A tyrosine, set in a helix beside a tryptophan, is the most distinctive residue of this site on a RimI-like acetylase from Tolumonas. The binder is a nanobody, and both chains are numbered sequentially, without an antibody numbering scheme.

Target sequence: MLSLMIIRAIKETDWPAILRIQNEVYPDIVPESEAVLRSKTKLGPTTCLTICDRQNNVAGYCLAHPWTQDPASLHSIYEMPSAPQLLYIHDMAIAPSYAGKRLGNRTLQYLQSWAKKHGYTTLSLVSLGQAVSYWQQHGFLHTGLQVDTDQYGEGASYMLKQI

Starting nanobody: QVQLQESGGGLVQAGGSLRLSCAASAAIFSSYAMGWYRQAPGKERAAAAAASTGGRTWAADSVKGRFTISRDNAKNTVYLQMNSLKPEDTAVYYCAAFIWEFGGVYYWGQGTQVTVSS

All structures and outcomes here are computed predictions of the interface, not measurements. Each step changes the parent sequence, the best design so far, and is compared with it. At the start, the nanobody has no reliably predicted position on the target.

## Step 1: E101D

What does shortening the CDR3 glutamate do, while its contacts are unknown? E101D comes out behind in the prediction. Aspartate keeps the negative charge, and the binder's placement stays uncertain.

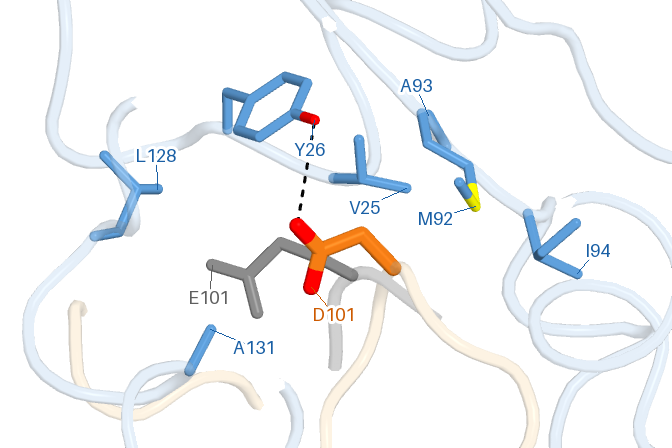
E101D near target V25, Y26 and M92, with the old side chain gray, the new one orange and target residues blue. Only one of the repeated predictions is pictured each time, with dashes for its possible hydrogen bonds; the discussion ignores those that don't recur across predictions.

## Step 2: R56F

How does an aromatic ring compare with CDR2's arginine, which has no established partner? The prediction is essentially unchanged. The binder remains unsettled, and the parent sequence stays.

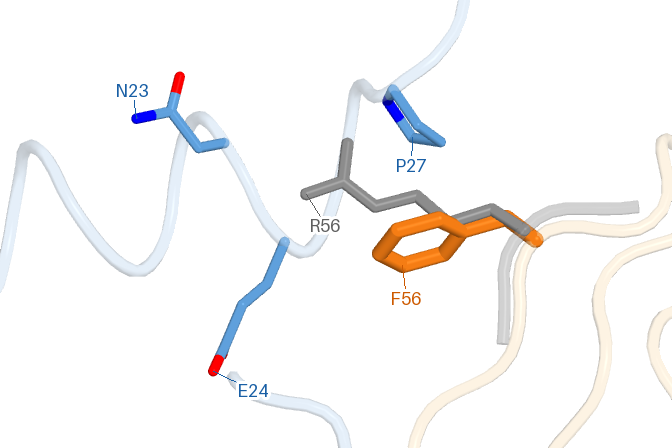
R56F near target N23, E24 and P27.

## Step 3: T53S

Does it matter if this CDR2 threonine, also without known contacts, loses its methyl group? T53S is computed to be about neutral. No dependable arrangement emerges, and the change is not kept.

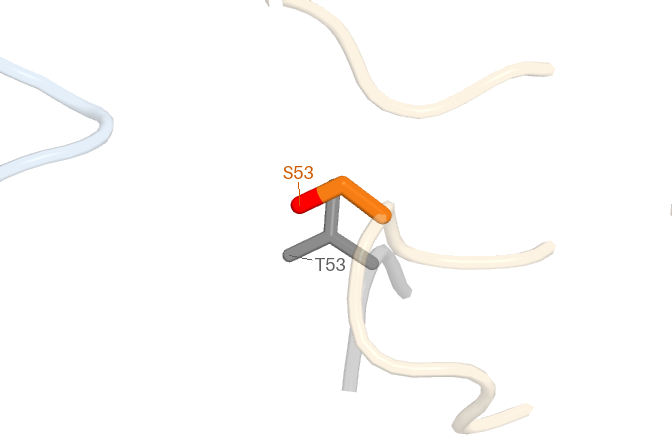
T53S, with no target residue close enough to draw.

## Step 4: Y32W

What about a larger ring for the CDR1 tyrosine, whose contacts are undefined? Y32W is predicted to impair binding. With neither version firmly placed, the cause is unclear.

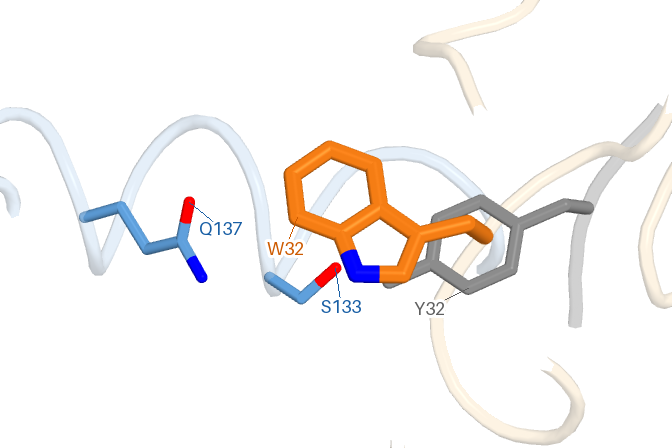
Y32W near target S133 and Q137.

## Step 5: F102L and G103L

How do two leucines fare in place of CDR3 residues with no known partners? The pair is computed to be unfavorable. It removes a ring and a flexible glycine, but there are no trustworthy contacts to explain the loss.

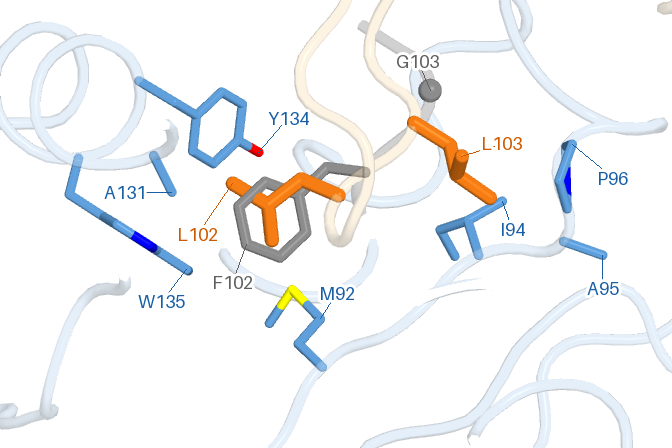
F102L and G103L near target M92, I94, Y134 and W135.

## Step 6: R56K and E101N

With neither old residue reliably located, what follows from swapping one base for another and an acid for a short amide? The design comes out behind in the prediction. Removing the charge at binder position 101 does not settle the complex here.

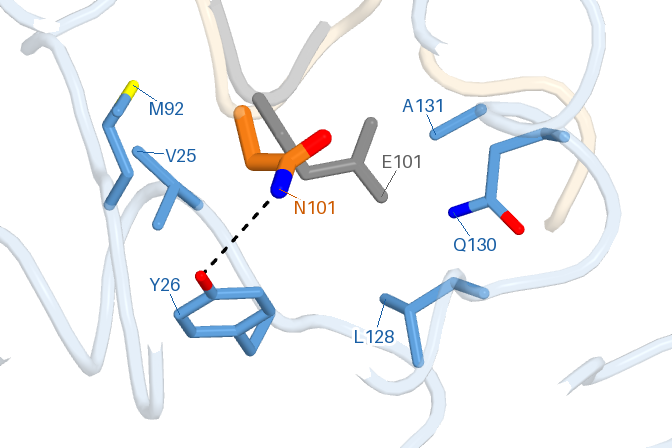
E101N near target V25, Y26 and M92.

## Step 7: R56L and Y106K

What if CDR2 loses a positive charge and CDR3 gains one, at positions still lacking defined contacts? Binding is predicted to be impaired. The placement remains uncertain, and neither change can be singled out.

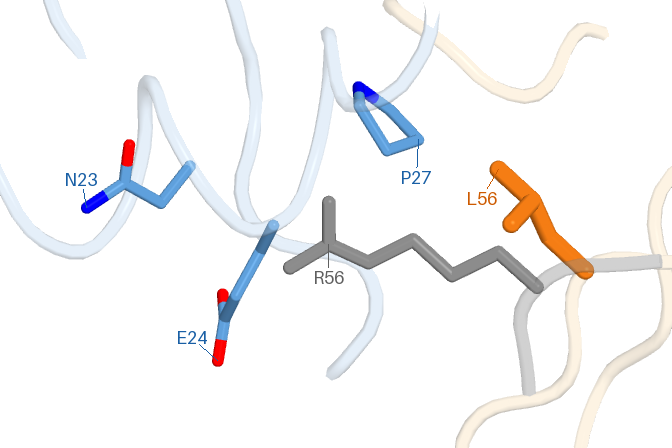
R56L near target N23, E24 and P27.

## Step 8: S52T and E101Q

How does the binder respond when a CDR2 serine gains a methyl and the CDR3 glutamate becomes its amide, neither having known contacts? The pair comes out far ahead in the prediction and becomes the parent sequence.

The complex now has a defined arrangement. Binder Q101 rests against target V25 and Y26, hydrogen-bonds to Y26 and the M92 backbone, and pairs backbone to backbone with I94. Binder T52 makes no consistent contact, so glutamine is the likelier contributor, though it is not tested alone. Its amide can donate hydrogen bonds, unlike a carboxylate, and reaches farther than asparagine.

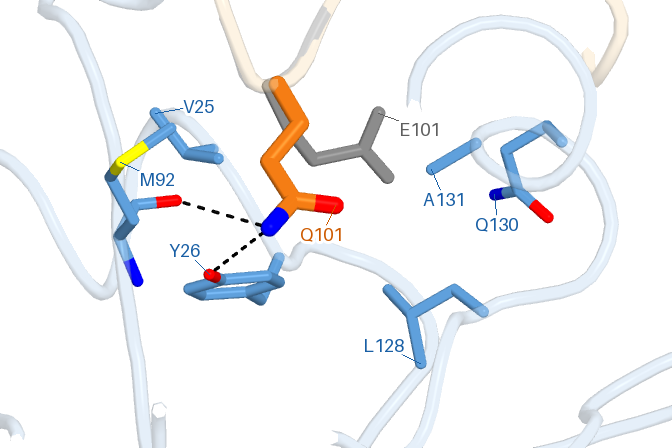
E101Q near target V25, Y26 and M92.

## Step 9: G103L

Binder G103 shares a backbone hydrogen bond with target G100, so what does adding a side chain do? G103L is computed to be strongly unfavorable. The binder's placement becomes uncertain again, suggesting that the loop needs glycine's small size or backbone freedom.

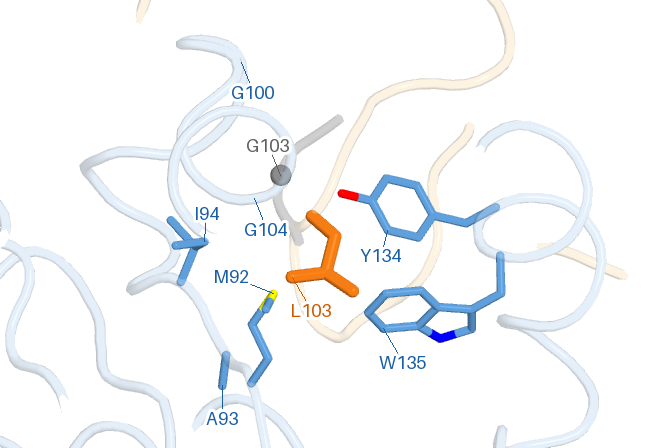
G103L near target I94, G100 and Y134.

## Step 10: R56D

Binder R56 lies against target P27; what happens when its charge is reversed? R56D is predicted to impair binding. Aspartate still touches P27 but sits close to target D28, and the two acids probably repel.

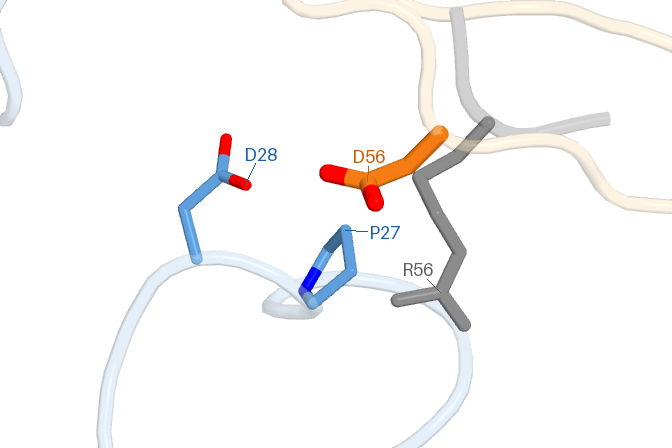
R56D near target P27 and D28.

## Step 11: G104S

What does serine do in place of binder G104, which has no lasting target contact? G104S is predicted to improve binding greatly and is carried forward. The serine nestles against target Y134, plausibly filling a small space beside the ring.

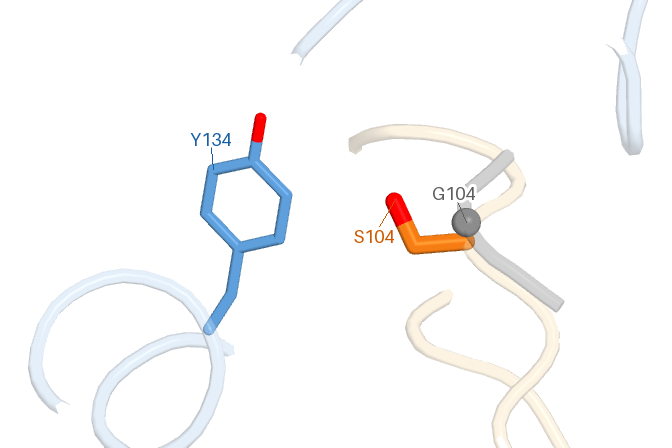
G104S beside target Y134.

## Step 12: W100S

Binder W100 touches target V25 and P96 and hydrogen-bonds to the backbone of E24 and V25. How does a small polar residue compare? W100S falls far behind in the prediction.

Serine keeps only the bond to V25. Binder I99 also loses contact with target Y134, and binder Q101 with V25, despite a new bond from binder R56 to the target N23 backbone. The broad indole seems to help seat the whole loop.

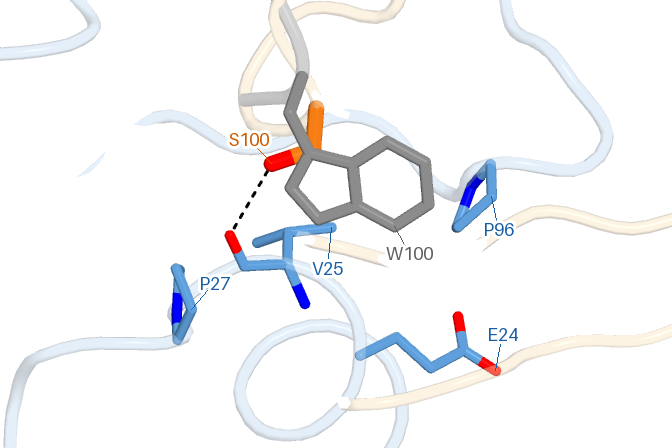
W100S near target E24, V25 and P96.

## Step 13: Q101G

Binder Q101 engages target V25, Y26, M92 and I94; what does removing its side chain do? Q101G is computed to be highly unfavorable.

Of those contacts, only the backbone bond to I94 survives. The loop gains backbone bonds to target K101 and G104 and a contact with S133, but binder S104 leaves target Y134. Those gains apparently cannot replace the glutamine side chain.

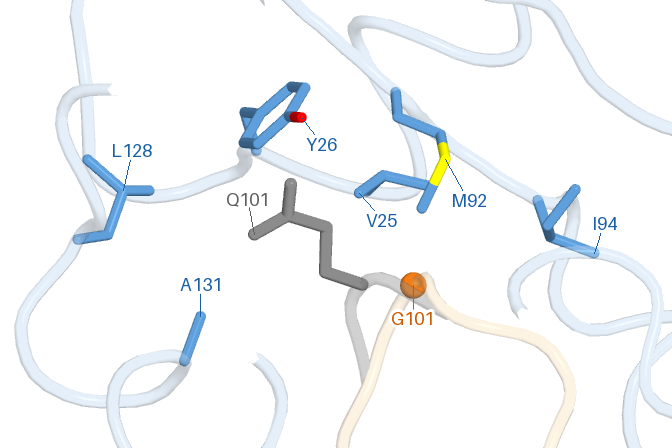
Q101G near target V25, Y26, M92 and I94.

## Step 14: R56K and G103K

Binder R56 touches target P27, and binder G103 bonds to the target G100 backbone. How do lysines fare at both? The prediction puts the pair far behind.

Both contacts persist, and binder K103 adds contacts with target I94, A95, P96 and A99, including a hydrogen bond to the I94 backbone. These do not explain the loss. Given step 9, replacing the glycine is the likelier cause, perhaps through loop strain.

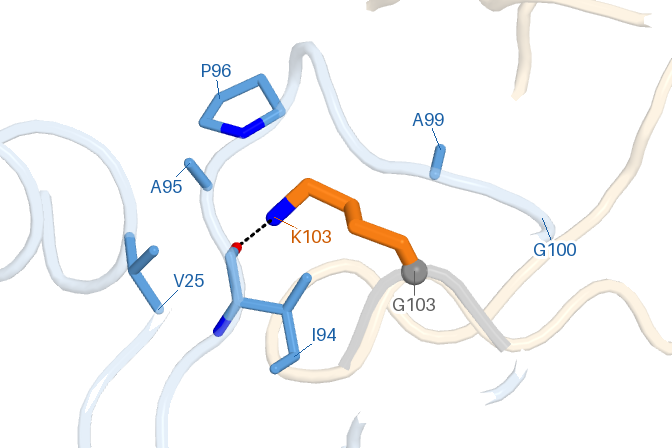
G103K near target I94, P96, A99 and G100.

## Step 15: R56F and I99W

Binder R56 meets target P27, while binder I99 touches target A131 and Y134. What do two aromatic replacements do? Together they are computed to be favorable, and both enter the parent sequence.

Binder F56 stays against P27. Binder W99 spreads across target S133, Y134 and Q137 and hydrogen-bonds to S133. Binder Y32 also bonds to S133, while binder Y106 loses its bond to Q137. Wider coverage of this helix may explain the gain, but a ring also suits proline, so credit cannot be divided.

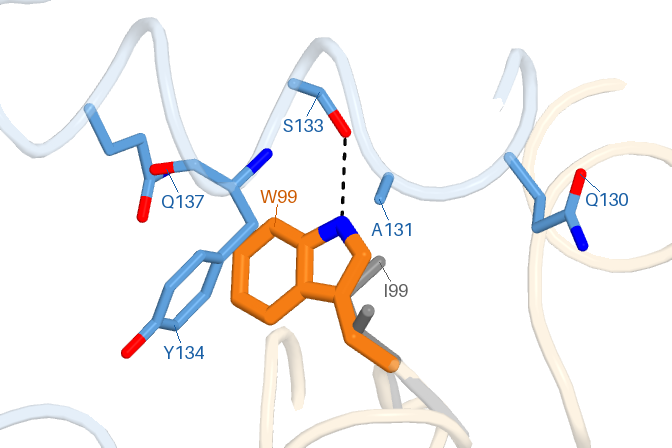
I99W near target S133, Y134 and Q137.

## Step 16: F102L and S104T

Binder F102 sits among target M92, A131, Y134 and W135, and binder S104 touches Y134. What follows from leucine and threonine? The pair is predicted to impair binding severely.

Leucine trades A131 for target A93, and threonine still touches Y134. Binder W99 shifts toward A131 and W135, and both it and binder Y32 lose hold of target S133. Either the missing ring or the added methyl could be disturbing the loop's fit.

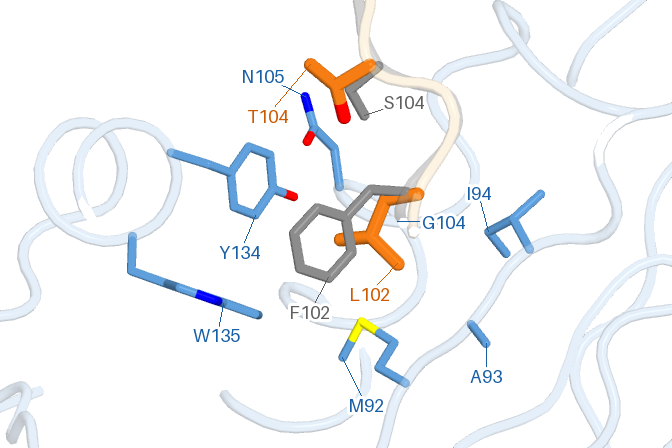
F102L and S104T near target M92, Y134 and W135.

## What the target wants

The best design comes from step 15. It carries S52T, R56F, I99W, E101Q and G104S, and comes out far ahead of the start, with a confidently predicted interface.

Final nanobody: QVQLQESGGGLVQAGGSLRLSCAASAAIFSSYAMGWYRQAPGKERAAAAAATTGGFTWAADSVKGRFTISRDNAKNTVYLQMNSLKPEDTAVYYCAAFWWQFGSVYYWGQGTQVTVSS

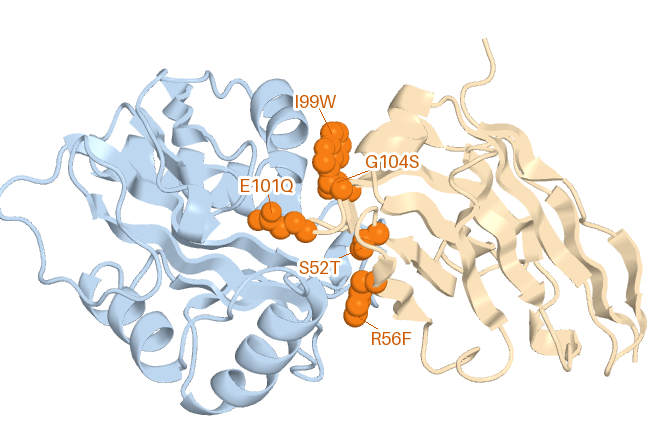
The final complex, with the target pale blue, the binder pale orange and changed side chains as orange spheres.

The predictions favor an interface carried by binder positions 99 to 104 in CDR3. They favor tryptophan at 100 against target V25 and P96, and glutamine at 101 bonding to target Y26 and M92. Glycine suits 103, and a small serine suits 104 beside target Y134. On evidence from paired changes only, they favor aromatic rings at 99 and 102 along the target's Y134 helix.

Around this core, binder Y32 bonds to target S133, and binder F56 and W58 cover target P27 and P96. In the framework, Y37 touches target A99 and G100, and E44 forms a salt bridge with target K101.

The predictions disfavor shrinking binder residues 100 or 101, adding bulk at 103, and placing an acid at 101 or, near target D28, at 56.